Researcher: Which surface does the binder cover on our target, an RGS domain-containing protein from Osteoglossocephalai?

The target sequence is: EEQLQKSLFTSGQLYKYSVASNILSLSLTLPASPRVAGLQAFRWFLRSEFSEENLAFWLACQDYRNTPEPKRATKALNIYSRFINSDAPQEVNLDGQTREALLGSQDEAAADVFDSAQQRIFTLMAKDSFPRFLRSSHCRDLLRAL

The starting minibinder, 64 residues long, is: NERERHYKEFIARVKRIFDRFLRDMDEAEGSENPEEDEEKTERRFARELNEAIEEYKRRMREAQ

Here is the predicted structure of the unmutated complex.
Amino acid sequence: EEQLQKSLFTSGQLYKYSVASNILSLSLTLPASPRVAGLQAFRWFLRSEFSEENLAFWLACQDYRNTPEPKRATKALNIYSRFINSDAPQEVNLDGQTREALLGSQDEAAADVFDSAQQRIFTLMAKDSFPRFLRSSHCRDLLRAL
Amino acid sequence: NERERHYKEFIARVKRIFDRFLRDMDEAEGSENPEEDEEKTERRFARELNEAIEEYKRRMREAQ
Repeated sequence: EEQLQKSLFTSGQLYKYSVASNILSLSLTLPASPRVAGLQAFRWFLRSEFSEENLAFWLACQDYRNTPEPKRATKALNIYSRFINSDAPQEVNLDGQTREALLGSQDEAAADVFDSAQQRIFTLMAKDSFPRFLRSSHCRDLLRAL
Repeated sequence: NERERHYKEFIARVKRIFDRFLRDMDEAEGSENPEEDEEKTERRFARELNEAIEEYKRRMREAQ
């Protein structure tokens, strides 16, 4: 997280991390029904920009983080095959260092193995997708339905 | 009840914060320095949203 904040600070984009973090905090504060509606609105928006893999990866990492140890190995294999391996159908855009670290950890079942990559994808969305989503018709329609 | 009242007030406040954000972003696009004005608007939005969330959390804890 500190390195990611330094990267945003160097680029003059630290405030975008704040916006995204506050949206995440709002989502976690809401009851389940408006939270699911918000997630679907954001998913639909990302599909219109051909970047749904970032949210899908973020959610899979969250689910993995909350998975009991006996079931982690299978979920990790699914995350690698779907998002990380060179032939992945929904490959996410990770920097080379992060990607190589994940490939080197492929035998691990630690709960936190994807945390760093999850945070980098969150930062990518905070810099790029979140600002556009907040101004989209998807977001406006969601707010009117509340 | 008190918890339902706090939630409805919170949602109304969040909607006002978003409405202001959308208006200000539209105005910033037409301004002489759109990038700078959009950044100012985003920073205000983040601050206001955080304040609303923290106040709501405080009130819900006190209403238990």

Modeller: It covers a mostly helical surface. Binder helix 1 runs from target loop residues L26 and P31 across to L134, R135, C139, L143 and L146. Helix 2 lies along target Y15, S18, V19, N22 and I23. All structures and binding effects here come from computation, not measurement.

Researcher: The starting design is the current lead. Were it to carry F45I, how would it fare?

Modeller: Likely far worse. Binder F45, on helix 2, rests against target V19, I23 and L134, and with isoleucine no reliable binding arrangement emerges. The smaller, branched side chain probably cannot span that hydrophobic patch as the ring does.

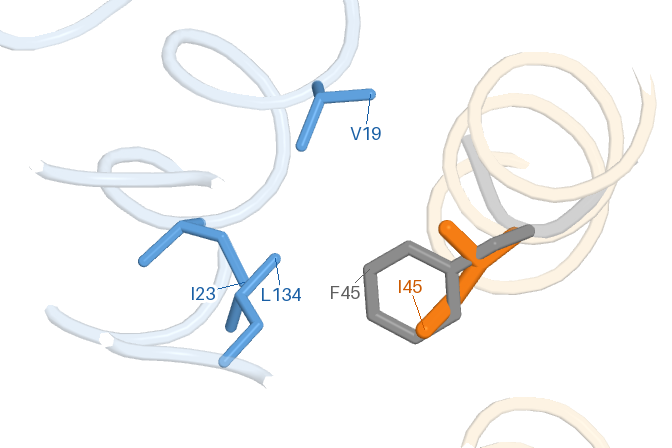
F45I laid onto the earlier pose, with the old side chain gray, the new one orange, and target V19, I23 and L134 blue. The close-ups each come from a single predicted structure, whose polar contacts are dashed; the discussion ignores those that don't recur across predictions.

Researcher: Does N50Q tend to improve or spoil binding?

Modeller: It is predicted to spoil it badly. Binder N50, on helix 2, only grazes target N22, yet glutamine, the same amide on a longer arm, leaves the binder's placement uncertain. So faint a contact does not explain the loss.

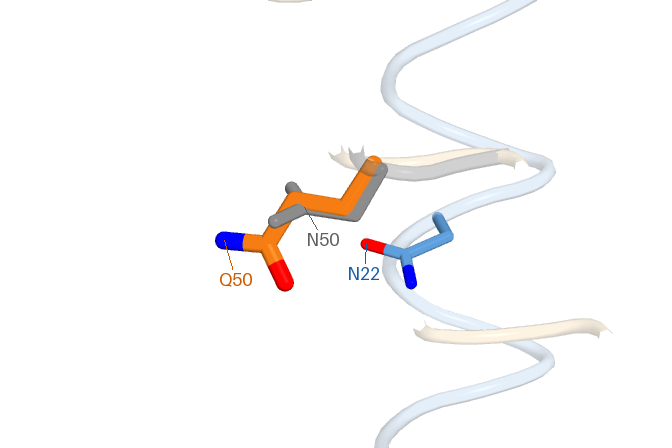
N50Q beside target N22.

Researcher: Does I11V compromise binding relative to the current lead?

Modeller: Yes, severely, in the prediction. Binder I11, on helix 1, brushes target L30 and L146, and the valine variant has no dependable fit. Trimming a carbon might loosen hydrophobic packing, though these light contacts hardly account for such a drop.

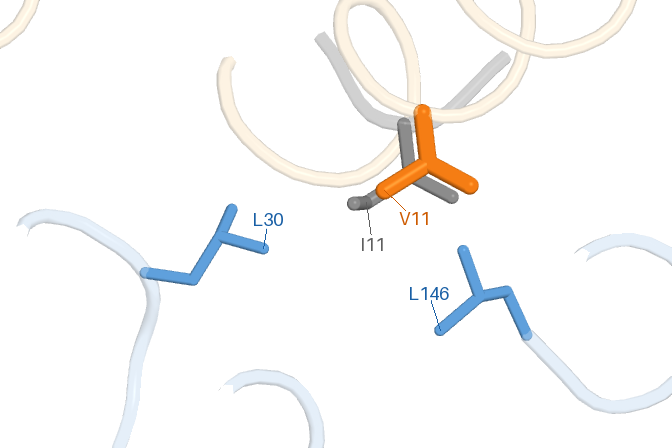
I11V beside target L30 and L146.

Researcher: How would the binder fare with F18W/E39L/A46L?

Modeller: Likely far worse than the current lead. On helix 1, binder F18 nestles against target L134, C139 and L143. On helix 2, E39 lies against target Y15, while A46 meets target S18 and V19 and has a backbone hydrogen bond to N22. The variant has no convincing placement. Extra bulk at 18 or 46 could crowd the interface, but the effects cannot be separated.

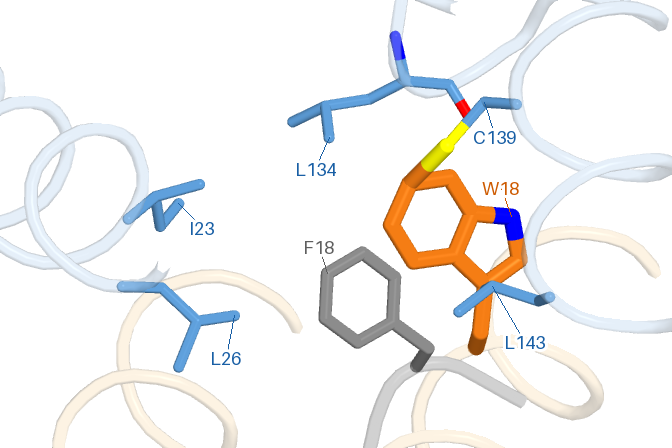
F18W among target I23, L26, L134, C139 and L143.

Researcher: Would M25E tend to help binding or harm it?

Modeller: It is expected to harm it greatly. Binder M25, on helix 1, leans on target R135. Glutamate could in principle pair with that arginine, but no trustworthy complex appears. This spot may need an uncharged side chain alongside the arginine.

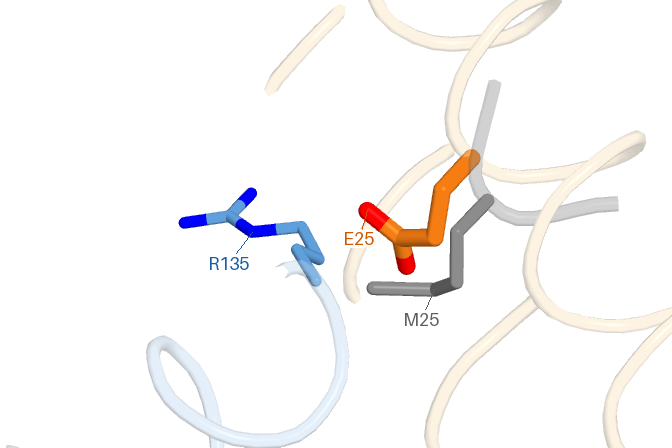
M25E beside target R135.

Researcher: Does V14A/K15G/K57Y compromise binding?

Modeller: Yes, the computed loss is large. On helix 1, binder V14 touches target L26, and K15 lies against target L146 and hydrogen-bonds to its backbone. Binder K57, on helix 2, skims target S25 and T29. Where the variant sits is unclear. Shorter side chains may give up packing, and glycine may weaken the helix, but no single substitution can be blamed.

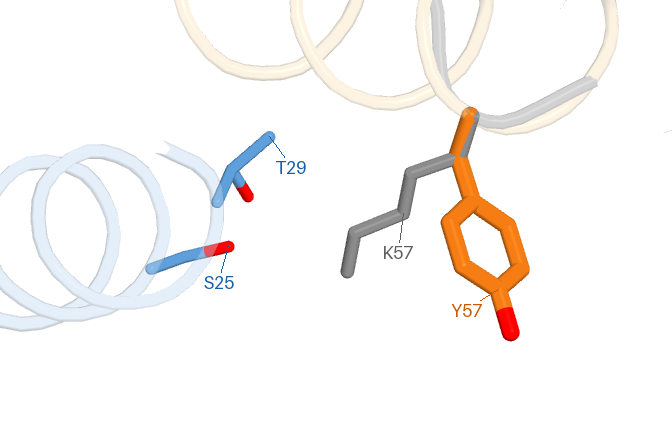
K57Y laid onto the earlier pose, near target S25 and T29.

Researcher: Were the binder to carry Y7V/E39I/A46L, how would it compare?

Modeller: Likely much worse. Binder Y7, early in helix 1, rests on target P31, while E39 and A46 cover the target helix from Y15 to N22. The variant cannot be placed reliably. Both rounds containing A46L fare poorly, which suggests limited room there without isolating the cause.

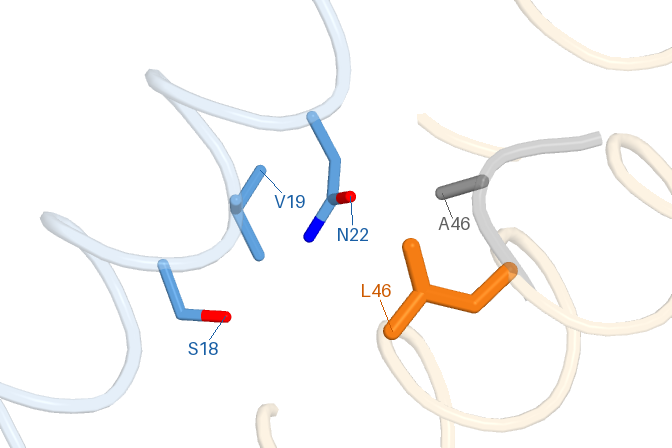
A46L beside target S18, V19 and N22.

Researcher: Does R43Y tend to improve binding or spoil it?

Modeller: The prediction is that it spoils it badly. Binder R43, on helix 2, lies against target Y15, and with tyrosine the binding position becomes doubtful. A rigid, neutral ring may be a poor substitute for arginine's flexible reach and charge.

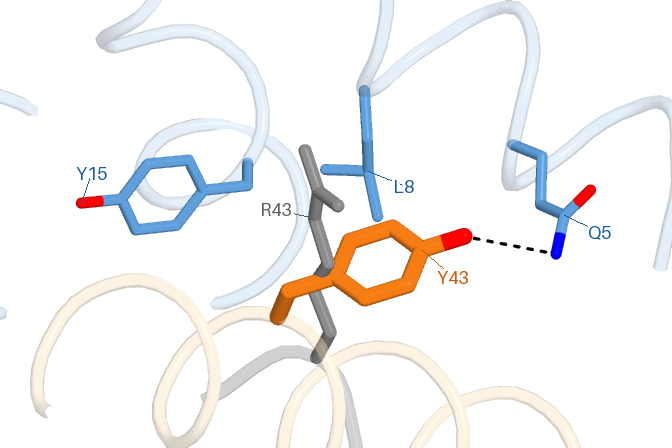
R43Y with target Q5, L8 and Y15.

Researcher: Does F18Q/L22R/F45W compromise binding against the current lead?

Modeller: Yes, it is predicted to bind worse, and in a different pose. Binder Q18 leaves the hydrophobic site of F18 to touch target P131 and hydrogen-bond to the backbone of A126. Binder L22, on helix 1, grazes target L134, R135 and R140, whereas R22 bonds to the backbone of target K127. Binder W45 keeps target V19 but trades I23 and L134 for F122, A126 and F130. The new contacts apparently do not make up for the old.

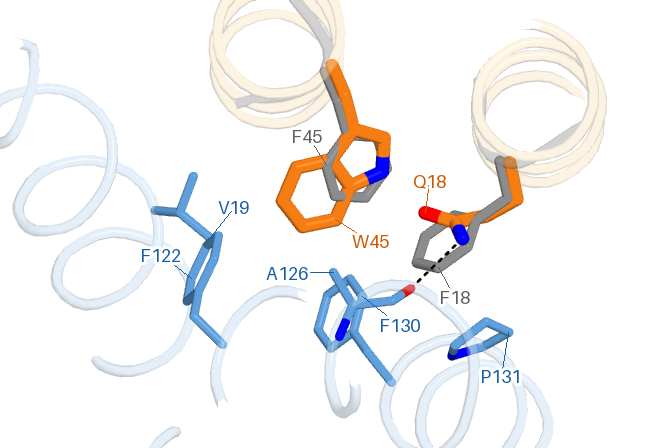
F45W and F18Q, with the old binder laid onto the new pose, near target V19, F122, A126, F130 and P131.

Researcher: How would a binder carrying E42R fare?

Modeller: Likely far worse. Binder E42, on helix 2, sits against target Y15, and reversing its charge leaves no credible arrangement. Repulsion from nearby target K16 is one possible reason.

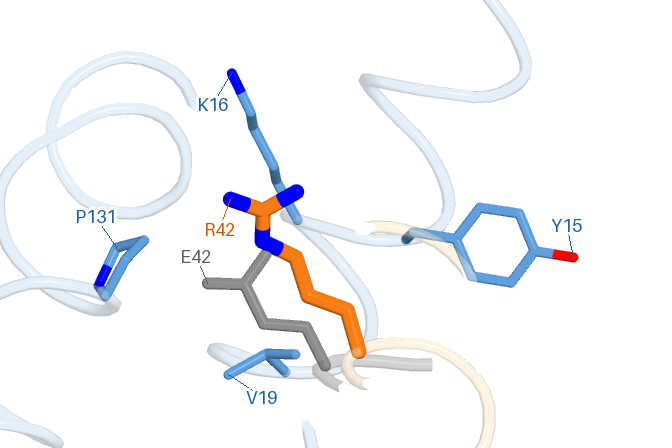
E42R with target Y15, K16, V19 and P131.

Researcher: Would F10R/F45Y/N50T tend to improve or spoil binding?

Modeller: It tends to spoil it in the prediction, and the binder shifts. On helix 1, binder F10 rests on target L26, but R10 finds no steady partner. Binder Y45 merely brushes target V19, although T50 hydrogen-bonds to target N22 and the backbone of Y15 and K16. Binder I11 gains target L26, and F18 gains target V19 and I23, while binder F21, R43 and Y56 lose target R135, Y15 and T29, respectively. The lost packing plausibly outweighs the gains.

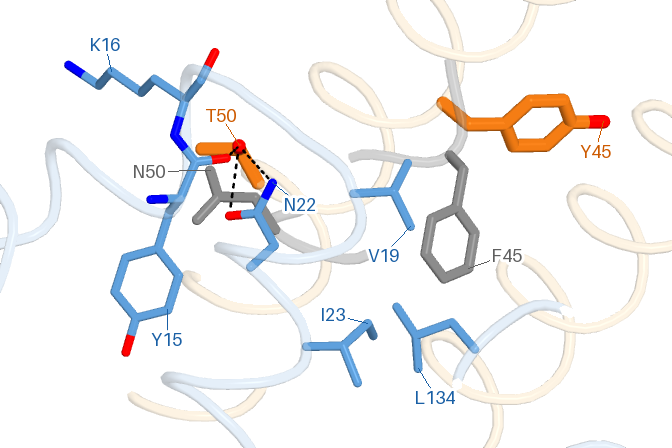
N50T and F45Y with target Y15, K16, V19, N22, I23 and L134.

Researcher: Does F21W/E29K/R43V compromise binding?

Modeller: Yes, heavily, as modelled. On helix 1, binder F21 lies against target L134 and R135, and E29 forms a salt bridge with that arginine. Binder R43 meets target Y15. The variant has no well-defined position. Lysine at 29 would probably repel target R135, though the other substitutions may contribute.

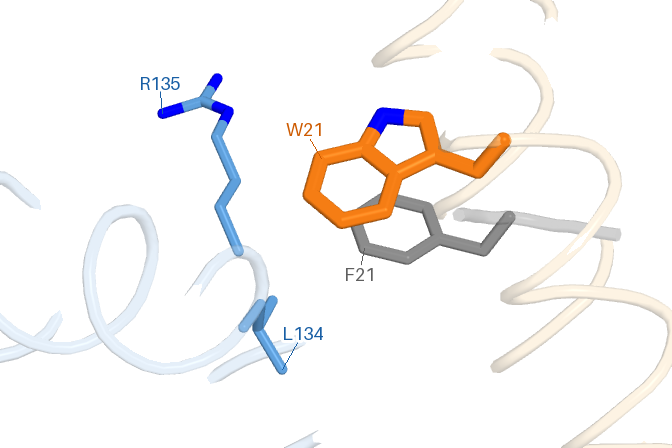
F21W beside target L134 and R135.

Researcher: Were the binder to carry F10Y/F18W/E42D, how would it do?

Modeller: Likely far worse than the current lead. Binder F10 meets target L26, F18 sits among target L134, C139 and L143, and E42 meets target Y15. No dependable complex emerges after the changes. Tryptophan may be too bulky, consistent with its earlier round, or aspartate too short.

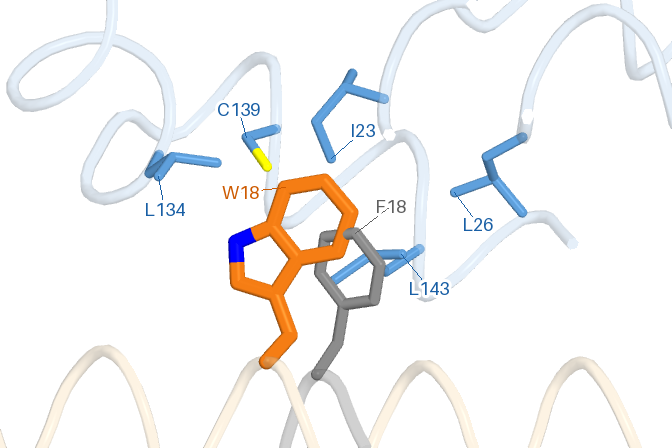
F18W with target I23, L26, L134, C139 and L143.

Researcher: Does K15V/F45V/A46W tend to help or harm binding?

Modeller: It is predicted to do great harm. Binder K15 holds target L146, F45 covers the patch around target V19, and A46 sits close against the target helix. The variant's placement is unresolved. Shrinking position 45 echoes F45I, and tryptophan may crowd position 46, but their shares are unknown.

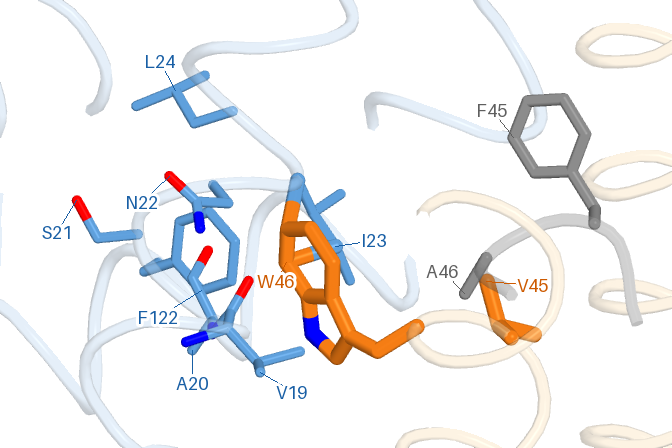
A46W and F45V beside target V19 through L24 and F122.

Researcher: Does Y7P compromise binding?

Modeller: Yes, a steep loss is expected. Binder Y7 lies against target P31, and the proline variant finds no convincing fit. Proline removes both the aromatic ring and a backbone hydrogen-bond donor, so it may cost packing and distort helix 1.

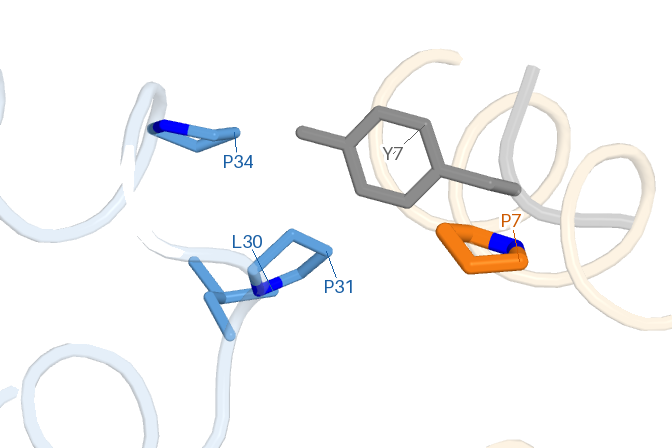
Y7P near target L30, P31 and P34.

Researcher: How would the binder fare with F10Y/F18Y/F21Y?

Modeller: Likely better, and this becomes the current lead. Binder Y10 keeps target L26, and Y21 keeps target L134 and R135. Where binder F18 offers only packing, Y18 hydrogen-bonds to the backbone of target L134 and R140 while resting against C139, R140 and L143. Binder D26 also gains a salt bridge with target R135. Tyrosine preserves the ring and adds a hydroxyl, which seems to suit a hydrophobic site edged by accessible backbone. Still, the gain belongs to the substitutions together.

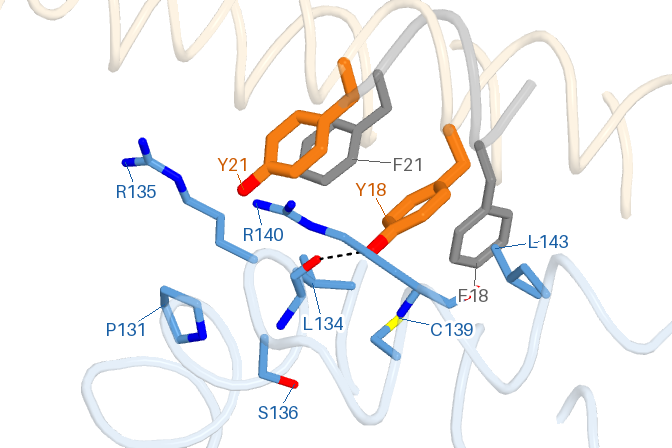
F18Y and F21Y with target P131, L134, R135, S136, C139, R140 and L143.

Researcher: Does adding K8R to that lead tend to improve or spoil binding?

Modeller: Seemingly neither: predicted binding is about the same, so the lead keeps K8. Neither lysine nor arginine at this helix 1 position contacts the target steadily, and the charge is preserved, which probably explains the tolerance.

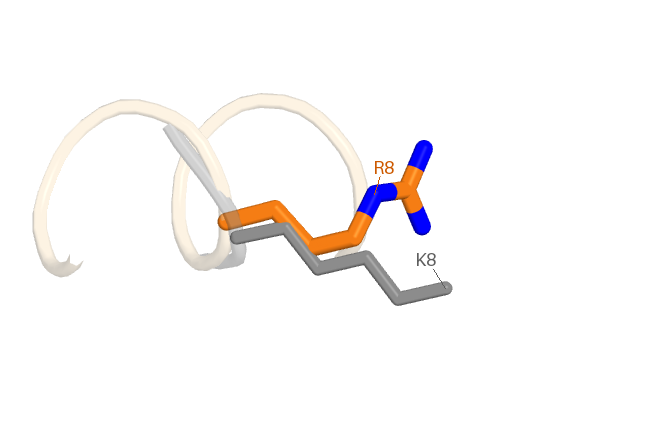
K8R, with no target residue close enough to be drawn.

Researcher: Does K15E/Y21F/E39G compromise binding relative to the current lead?

Modeller: Yes, sharply, by the prediction. Binder K15 engages target L146, Y21 meets target L134 and R135, and E39 meets target Y15. The variant cannot be positioned with confidence. L146 ends the target chain, so its terminal carboxylate might repel glutamate, and glycine could loosen helix 2. Neither idea is tested alone.

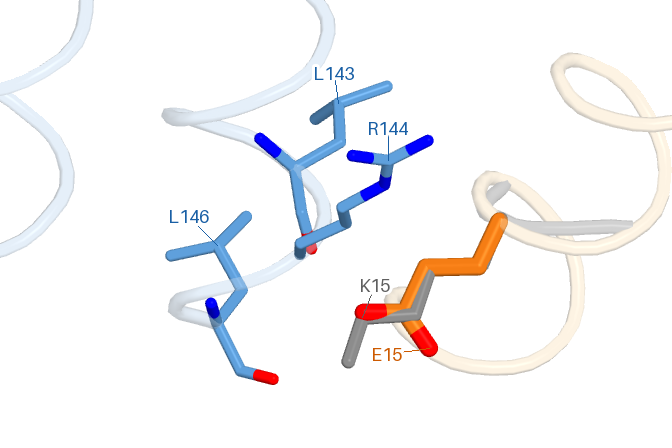
K15E laid onto the earlier pose, near target L143, R144 and L146.

Researcher: Were the current lead to carry I17A, how would it fare?

Modeller: Likely better, and the substitution is carried forward. Neither isoleucine nor alanine at this helix 1 position has a steady target contact. Elsewhere, binder L49 gains packing against target V19, and N50 a hydrogen bond to target S18, while binder Y7 and I53 lose target P31 and N22, respectively. The small, helix-favoring alanine may let the helices settle differently, but no direct contact explains the gain.

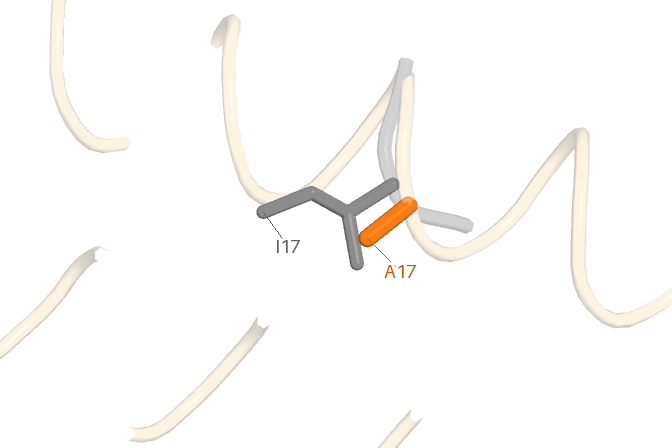
I17A, with no target residue near enough to be shown.

Researcher: Which design comes out best overall?

Modeller: The one carrying F10Y/I17A/F18Y/F21Y. It is predicted to bind far better than the start, with a confidently modelled interface.

Its sequence is: NERERHYKEYIARVKRAYDRYLRDMDEAEGSENPEEDEEKTERRFARELNEAIEEYKRRMREAQ

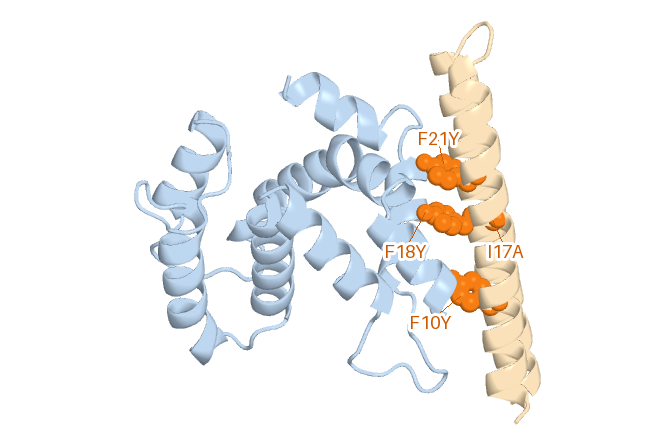
The whole final complex, with the target pale blue, the binder pale orange and side chains that differ from the start as orange spheres.

Researcher: What does this target want from a binder?

Modeller: The predictions favor a row of tyrosines on helix 1, with alanine at 17, away from the interface. Binder Y7 meets target L30 and hydrogen-bonds to the backbone of S27. Binder Y10 covers target L26 and bonds to N22. Binder Y18 combines packing with backbone hydrogen bonds around target R140, and Y21 covers target L134. Target R135 is best surrounded by uncharged packing from binder Y21, L22 and M25 and negative charge from D26 and E29. Binder I11 and K15 hold target L146.

On helix 2, they favor phenylalanine at 45 against target V19 and L134, with hydrophobic L49 alongside. Binder E42, R43 and a small A46 gather around target Y15, while the short amide of N50 bonds to target S18 and N22.

They disfavor shrinking binder positions 11 or 45, lengthening 50, and placing proline at 7, glutamate at 25, arginine at 42 or tyrosine at 43. Less certainly, because the evidence comes from combined substitutions, they argue against tryptophan at 18, bulk at 46, positive charge at 29 and replacing K15 or E39.